Scientist: How does a nanobody grip a largely helical surface where exposed hydrophobic side chains lie among acidic and basic ones? That is the problem posed by this site on large ribosomal subunit protein uL22 from Xylella fastidiosa.

The target sequence is: MEATAILRGARISPQKARLVAAQVRGLSAESAVNILRFSSKKAACLIKKVVESAIANAENNHGSNIDALKINTIIVDEGRMLKRFMARAKGRSSRIVKRSSHITVVVGPAK

The starting nanobody is: QVQLQESGGGLVQPGGSLRLSCAASGFTISSDVVSWVRQAPGEGREWVSSIDSSRGSTYYDDSVKGRFTIARDNVKNTLYLLMDSLKSDDTAVYYCTTAVRRLSTGRWEEVWGQGTQVTVSS

A model of the two together, with the target as the first chain:
Amino acid sequence: MEATAILRGARISPQKARLVAAQVRGLSAESAVNILRFSSKKAACLIKKVVESAIANAENNHGSNIDALKINTIIVDEGRMLKRFMARAKGRSSRIVKRSSHITVVVGPAK
Amino acid sequence: QVQLQESGGGLVQPGGSLRLSCAASGFTISSDVVSWVRQAPGEGREWVSSIDSSRGSTYYDDSVKGRFTIARDNVKNTLYLLMDSLKSDDTAVYYCTTAVRRLSTGRWEEVWGQGTQVTVSS
Repeated sequence: MEATAILRGARISPQKARLVAAQVRGLSAESAVNILRFSSKKAACLIKKVVESAIANAENNHGSNIDALKINTIIVDEGRMLKRFMARAKGRSSRIVKRSSHITVVVGPAK
Repeated sequence: QVQLQESGGGLVQPGGSLRLSCAASGFTISSDVVSWVRQAPGEGREWVSSIDSSRGSTYYDDSVKGRFTIARDNVKNTLYLLMDSLKSDDTAVYYCTTAVRRLSTGRWEEVWGQGTQVTVSS
């Protein structure tokens, strides 16, 4: 039985999040957490929290054992874009686009 | 009680090779995911490689893929990291470690070794 966790509006660009998501897609839940926990990347910290929440949901709702869980689905959707101005040297300013992400993780038994 | 102890570090020239060992006690290395993590002075920890023996999988960070090999010896209950083509950027303290989920608390618990120093310099 599958369990889901979603983090909406994570302050990380979808591109950076998708690179880390690809690293853990299809792995056992135990392997995924071990890789993510020891990574220094910001996206890994965020995705780790979502994976841990999905694992906890599986344990709480279905009594699942982590040893049987895999990352069946991990999806990164583009969230709200925030546009800002930032001052630069030499008196110039530039528009900075801050992107966000929606991260969905589904864990469950291997298919 | 669970313990991890690293060995095999040392000083080596660029392009050289080393084999790190991680002896486990209090658990069977083949039943858990065990990882190598490194930390250079003044920097954060960097994941290097993991082995999931029960599922037959190995994983590597892109920076070491093709140069490092993670392996195990179940008879000795020992994990290895075979490092080839070493570069100065590989200089760090190398730790073996595992994170285990405790169902009774719902928390992840980490077990770390003491680390072994690898220095790559001419």

Colleague: Both the structures and the effect of each change on binding are computed, not measured. Numbering is sequential along each chain, with no antibody scheme. At the start, the binder's Ser35, Val37, Trp47, Thr97 and Trp112 surround target Phe38. CDR2 meets the target around Ser28, Glu30 and Ser31, while CDR3 reaches across target Arg37, Glu59 and Ile66. Each variant is compared with the best design so far, the template.

Scientist: What happens with V33D/T97I/R101H/L103M?

Colleague: Predicted affinity falls sharply, and no reliable pose emerges. In the template, binder Val33 lies against target Glu30, and binder Arg101 forms a salt bridge with target Glu59. Aspartate could repel the first glutamate and histidine pair poorly with the second, but these effects cannot be separated.

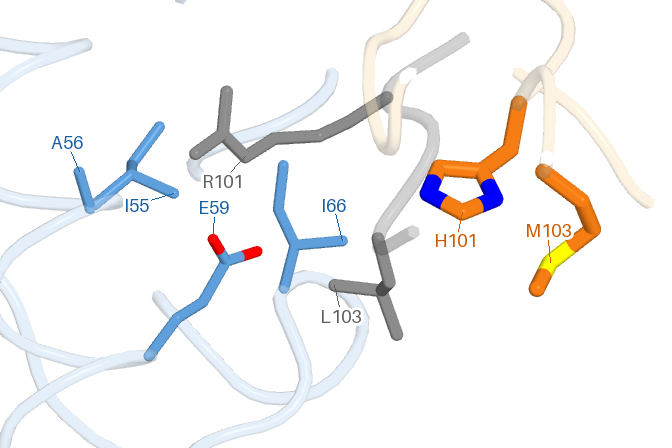
R101H/L103M overlaid on the template pose near target Ile55, Glu59 and Ile66, with old side chains gray, new ones orange and target residues blue. Each close-up shows one of several predicted models, with close polar atoms joined by dashes; the text counts only contacts that most of the models share.

Scientist: And R101Q alone, in CDR3?

Colleague: The modelled interaction gets much weaker, with no dependable placement. Besides pairing with target Glu59, the arginine rests against target Ile55 and Ile66. Glutamine is shorter and neutral, so charge, reach or both probably matter here.

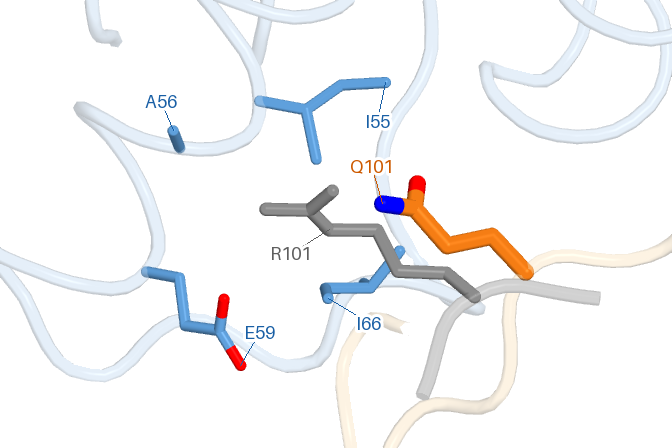
R101Q beside target Ile55, Ala56, Glu59 and Ile66.

Scientist: How does S30R/D32N/S53A/W108Y fare?

Colleague: It is a poorer predicted binder. Binder Trp108 touches target Val33, Arg37, Glu52 and Ile66, whereas tyrosine keeps only Val33. Binder Arg101 also loses its packing against target Ile55 and Glu59. The other new residues make no lasting contact, so a looser CDR3 in this combination is a plausible cause.

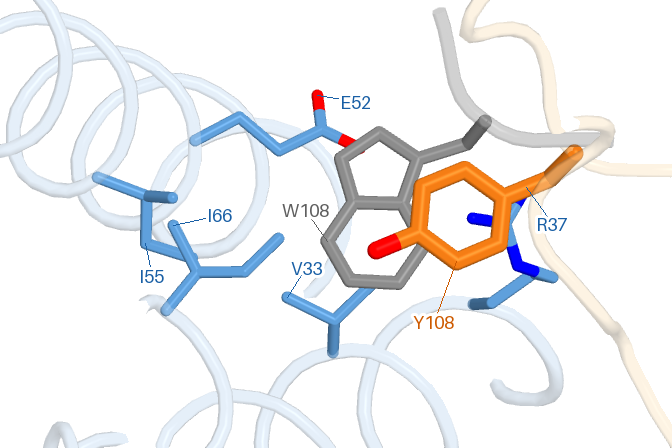
W108Y among target Val33, Arg37, Glu52, Ile55 and Ile66.

Scientist: What about R55H/T97I/R101T?

Colleague: It is predicted to bind far more weakly, and its pose is uncertain. Binder Arg55, in CDR2, normally pairs with target Glu30 and hydrogen-bonds to the backbone of target Asp67. Replacing both it and Arg101 plausibly releases two loops from their acidic partners.

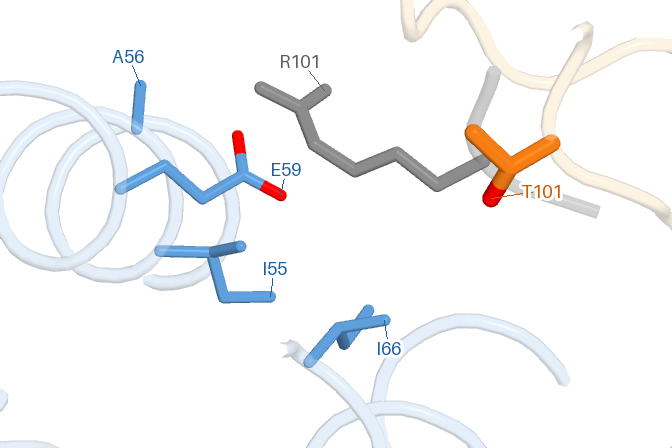
R101T overlaid on the template pose near target Ile55, Glu59 and Ile66.

Scientist: What does D32Y/D52P/R101F/W108P do?

Colleague: Predicted affinity decreases greatly, leaving no trustworthy pose. Binder Asp52 hydrogen-bonds to target Ser28 and Ser31, which a proline side chain cannot do. The prolines may also distort their loops, and phenylalanine cannot supply the charge of binder Arg101.

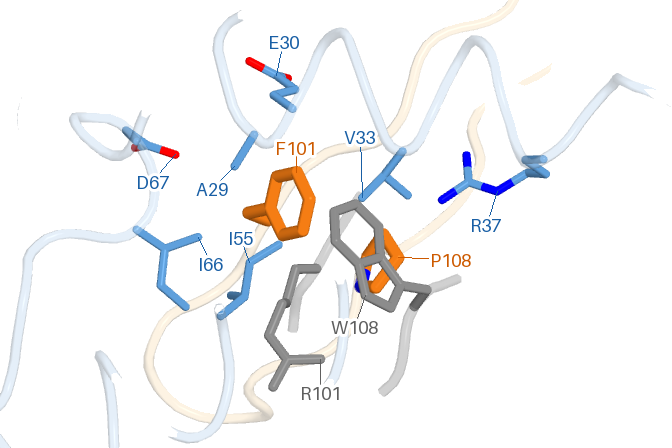
R101F/W108P with target Glu30, Val33, Arg37, Ile55 and Ile66.

Scientist: And the single substitution S35K, in CDR1?

Colleague: That is a much poorer predicted binder, without a settled pose. The small serine sits against target Phe38. A long, charged lysine probably crowds the space that receives the ring, and burying its charge would be costly.

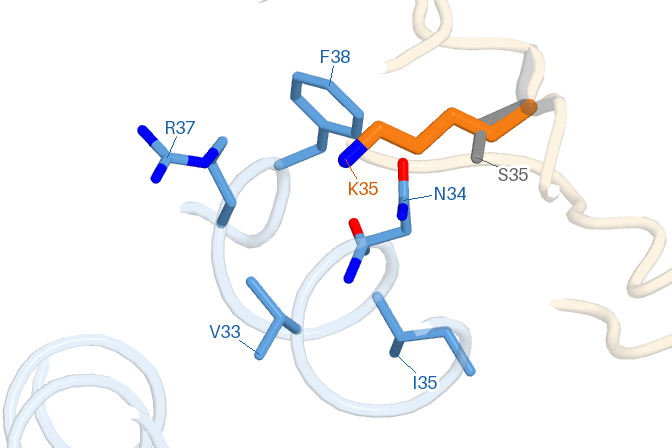
S35K overlaid on the template pose near target Asn34, Ile35 and Phe38.

Scientist: What comes of S35A/R55G/T97S/T98A?

Colleague: The modelled interaction gets far weaker, and the binder cannot be placed reliably. Binder Ser35 and Thr97 line the space around target Phe38, which Thr98 only grazes. Trimming them may alter that fit, while glycine at 55 cannot form the salt bridge to target Glu30.

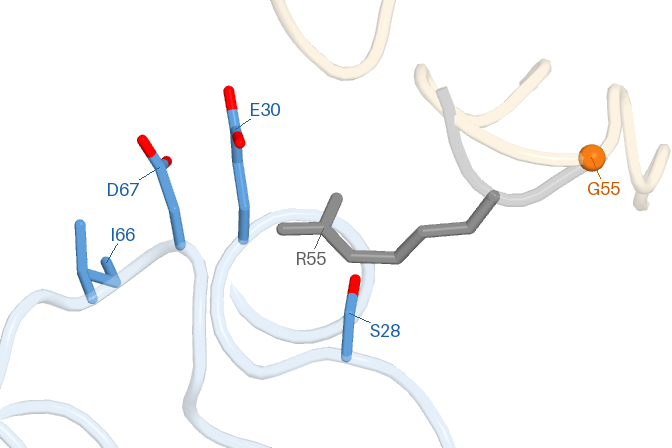
R55G overlaid on the template pose near target Ser28, Glu30 and Asp67.

Scientist: What about W108R by itself?

Colleague: Predicted affinity falls steeply, with no convincing pose. The tryptophan covers the hydrophobic target residues Val33 and Ile66 and also touches target Arg37. Arginine probably covers that patch poorly while bringing like charges together.

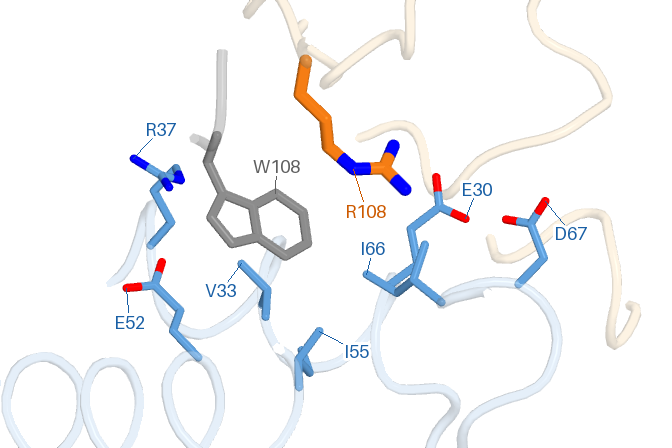
W108R overlaid on the template pose near target Val33, Arg37, Glu52 and Ile66.

Scientist: And S35R/D52L/R101Q?

Colleague: It is predicted to bind much more weakly, and its geometry is unresolved. R101Q is already damaging alone. In addition, arginine may crowd target Phe38, and leucine cannot reproduce the aspartate's hydrogen bonds to target Ser28 and Ser31.

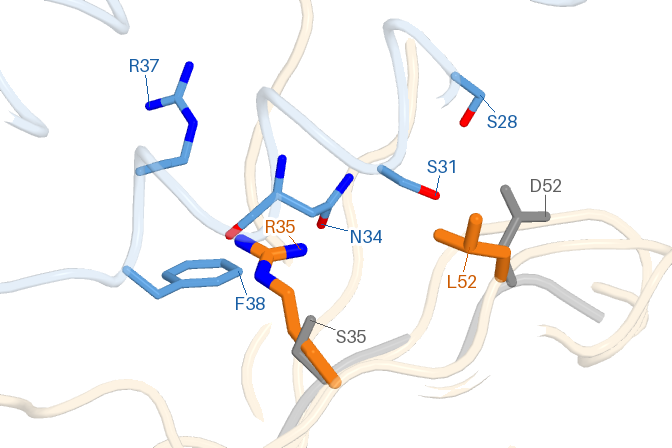
S35R/D52L overlaid on the template pose near target Ser28, Ser31 and Phe38.

Scientist: What does S54R do, in CDR2?

Colleague: Predicted affinity rises. The serine has no stable partner, but arginine forms salt bridges with target Glu30 and Asp67 and lies against the latter. Its length and charge apparently let it use an acidic patch beyond serine's reach. This variant becomes the template.

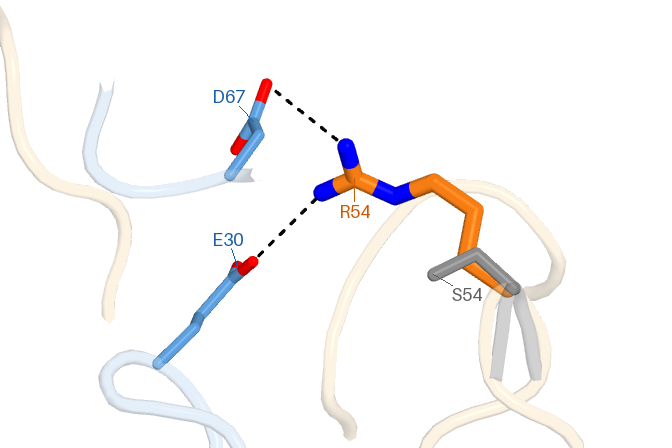
S54R beside target Glu30 and Asp67.

Scientist: From there, how does V33I/R54S/W108Y fare?

Colleague: The modelled interaction gets much weaker. Returning to serine removes the new salt bridges, binder Ile33 only brushes target Glu30, Ser31 and Asn34, and Tyr108 finds no steady partner. The pose shifts, separating binder Asp52 from target Ser28 and breaking the salt bridge from binder Arg101 to target Glu59. The reversion probably explains part of the loss.

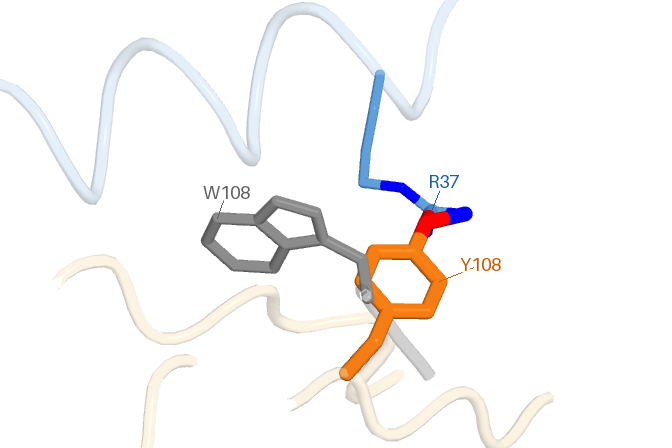
W108Y near target Arg37, with the template overlaid on the variant's pose.

Scientist: And T97Y/R101Y/W108D/E110Y, all in CDR3?

Colleague: Predicted affinity decreases sharply, and no pose is credible. The template's salt bridges from Arg101 to target Glu59 and from Glu110 to target Arg37 become impossible. Aspartate also seems ill suited to the tryptophan's hydrophobic patch, and tyrosine at 97 may crowd target Phe38.

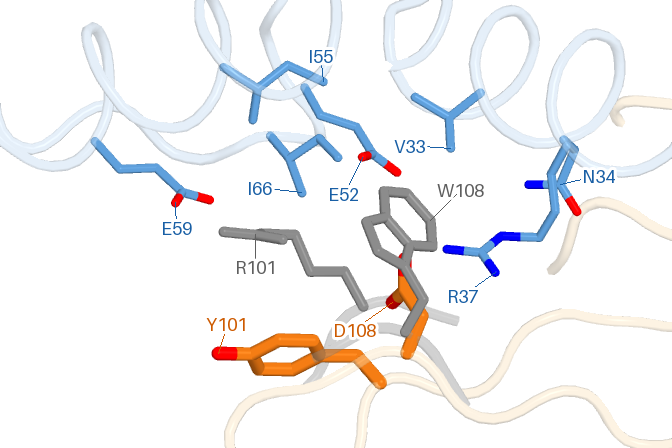
W108D/R101Y overlaid on the template pose near target Val33, Arg37, Glu59 and Ile66.

Scientist: What happens with V33L/S35G/Y59F/L103I?

Colleague: It is a far poorer predicted binder, with no clear placement. Binder Val33 fits against target Glu30, Ser31 and Asn34, and binder Ser35 against target Phe38. Leucine's bulk or glycine's flexibility might disturb CDR1, but the contacts single out none of these mild-looking substitutions.

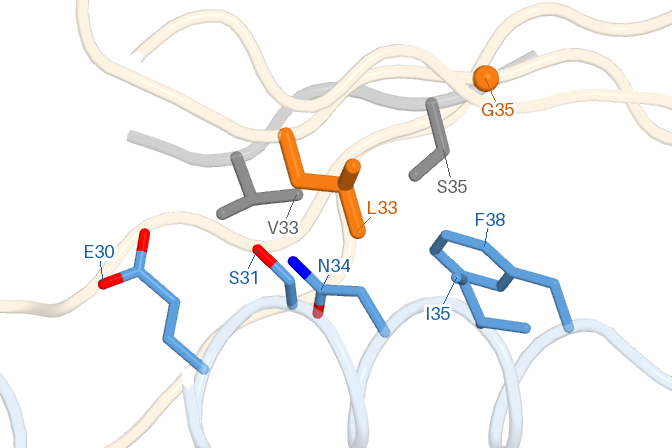
V33L/S35G with target Glu30, Ser31, Asn34 and Phe38.

Scientist: What about D32Y/R55L/A99L/L103K?

Colleague: Predicted affinity falls a long way. Binder Leu55 still touches target Ser28 but loses arginine's bonds to target Glu30 and Asp67. Binder Leu99 presses on target Val33, Asn34 and Arg37 in place of alanine's backbone hydrogen bond to Asn34, while Tyr32 and Lys103 make little or no contact. Binder Ser35 also parts from target Phe38, and binder Trp108 from target Arg37. The added packing apparently cannot repay these losses.

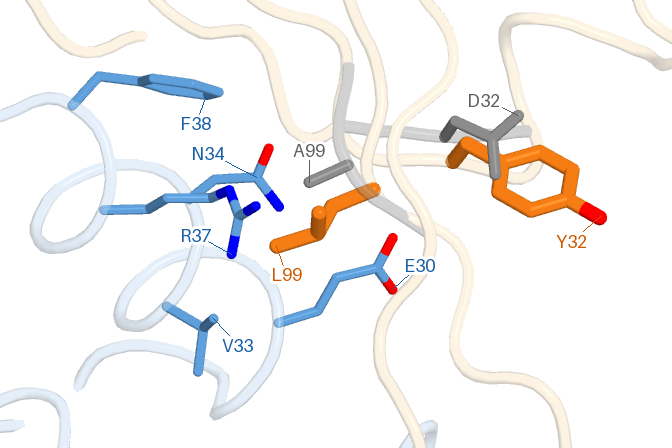
A99L/D32Y with target Glu30, Val33, Asn34 and Arg37.

Scientist: And D52G/R54L/Y59F/W108V?

Colleague: It is predicted to bind far more weakly, without a dependable pose. CDR2 gives up the side chains that hydrogen-bond to target Ser28 and Ser31 and form a salt bridge with target Asp67. Valine is probably also too small to span target Val33, Arg37 and Ile66 as tryptophan does.

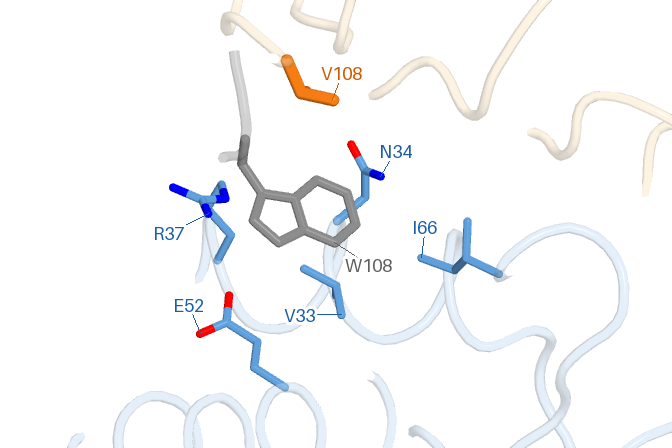
W108V overlaid on the template pose near target Val33, Arg37 and Ile66.

Scientist: How does D52Y/T98S/A99G/R101L turn out?

Colleague: The modelled interaction gets far weaker, and the arrangement is uncertain. Leucine cannot pair with target Glu59, which may be explanation enough. Tyrosine may also be too bulky for the aspartate's place beside target Ser28 and Ser31.

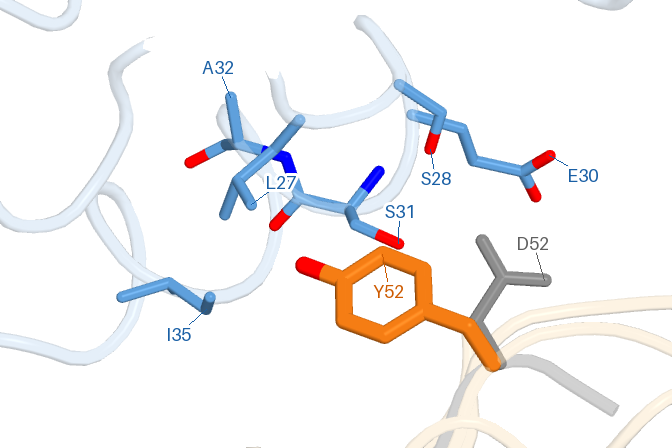
D52Y overlaid on the template pose near target Leu27, Ser28 and Ser31.

Scientist: What comes of Y59F/T97G/E110P?

Colleague: Predicted affinity increases. Binder Phe59 keeps tyrosine's contacts with target Leu27, Ser31 and Ile35, so the hydroxyl seems dispensable. Gly97 only skims target Phe38, while Pro110 gives up the salt bridge to target Arg37 but nestles against both Arg37 and Phe38. Elsewhere, binder Arg107 gains a salt bridge with target Glu52, and binder Trp108 trades packing against target Arg37 for a hydrogen bond from its own backbone. Glycine and proline may reshape CDR3, though neither is tested alone. All three substitutions enter the template.

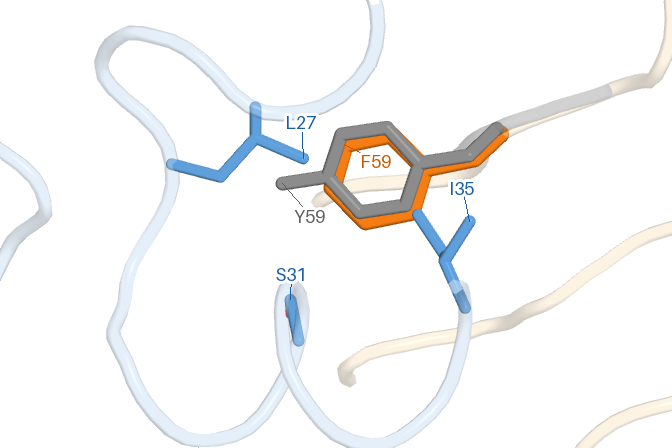
Y59F beside target Leu27, Ser31 and Ile35.

Scientist: And D32A/L103R/G106R/W108Y?

Colleague: It is predicted to bind more tightly. Where binder Gly106 only grazes target Glu52, arginine forms a salt bridge with target Glu59, rests on target Ala56, and hydrogen-bonds to that residue's backbone and to target Asn60. Ala32 removes a negative charge near target Glu30, and Arg103 has no steady partner.

Binder Tyr108 keeps the packing against target Val33 and Glu52, and its backbone still bonds to target Lys48 and Glu52, though contacts with target Arg37, Ile55 and Ile66 go. New polar contacts and reduced repulsion plausibly outweigh the smaller ring, but the credit belongs to the set, which is carried forward.

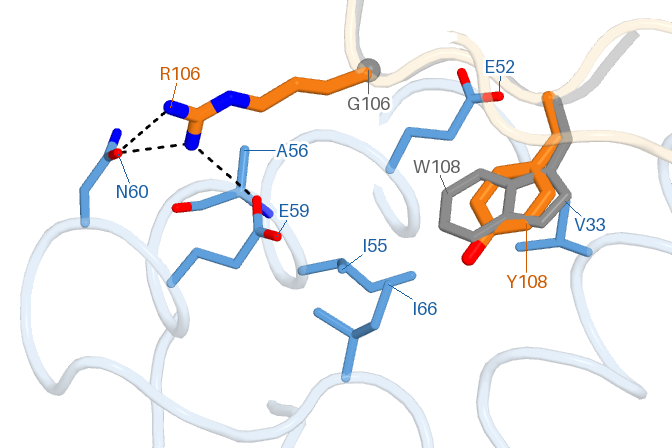
W108Y/G106R with target Val33, Glu52, Ala56, Glu59 and Asn60.

Scientist: What does S50M/R101F/Y108R do?

Colleague: Predicted affinity falls sharply. Binder Phe101 loses arginine's hold on target Glu59 and Ile66, and binder Arg108 meets target Arg37 instead of Val33 and Glu52. Met50 packs against target Ser31, Asn34 and Ile35, far more contact than serine makes. However, the pose shifts, and despite new polar contacts elsewhere, binder Trp47 loses its backbone hydrogen bond with target Phe38. The CDR3 substitutions probably remove anchors that set the binder's orientation.

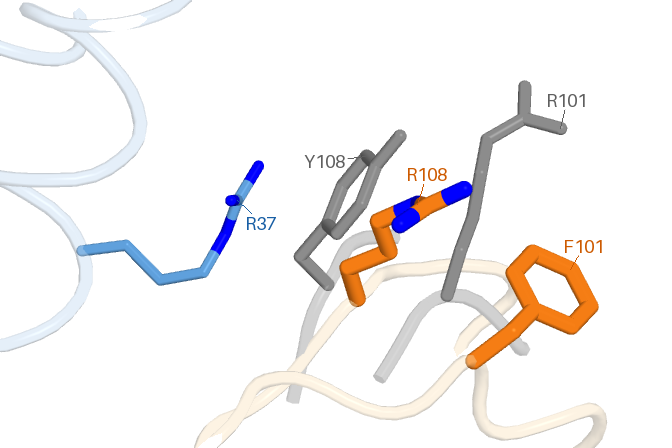
Y108R/R101F near target Arg37, with the template overlaid on the variant's pose.

Scientist: Which design is best overall?

Colleague: The one carrying D32A/S54R/Y59F/T97G/L103R/G106R/W108Y/E110P. It is a far better predicted binder than the start, with a confidently modelled interface.

Its sequence is: QVQLQESGGGLVQPGGSLRLSCAASGFTISSAVVSWVRQAPGEGREWVSSIDSRRGSTFYDDSVKGRFTIARDNVKNTLYLLMDSLKSDDTAVYYCGTAVRRRSTRRYEPVWGQGTQVTVSS

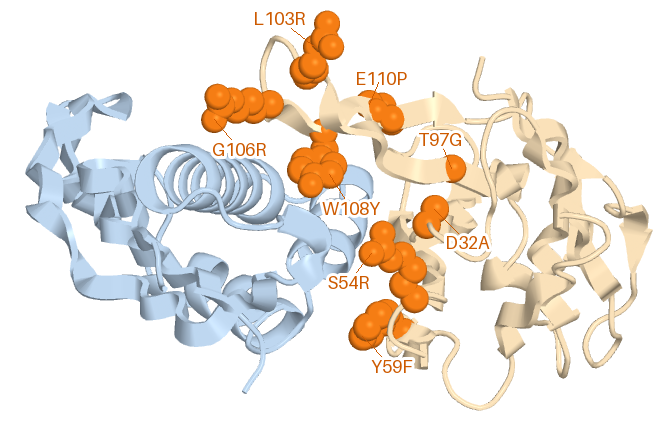
The whole final complex, with the target pale blue, the binder pale orange and side chains that differ from the start as orange spheres.

Scientist: So what does this target want from a binder?

Colleague: The predictions favor a snug enclosure for target Phe38, built from binder Ser35, Val37, Trp47, Pro110 and Trp112. Nearby, they favor keeping binder Val33 and Ala99 compact against target Asn34, an aromatic ring at 59 against target Leu27 and Ile35, and Asp52 for hydrogen bonds to target Ser28 and Ser31.

Around that core, they favor arginines that reach the target's acids: binder Arg54 to Asp67, Arg55 to Glu30, Arg101 and Arg106 to Glu59, and Arg107 to Glu52. Of these, Arg54 and Arg101 have the support of single substitutions. Binder position 108 appears to suit an aromatic residue, either tryptophan or, in suitable company, tyrosine.

The predictions argue against replacing Arg101, putting a long charged side chain at 35, or putting a charge at 108. Losing Asp52 or Arg55 also looks risky, although that evidence comes only from combined substitutions.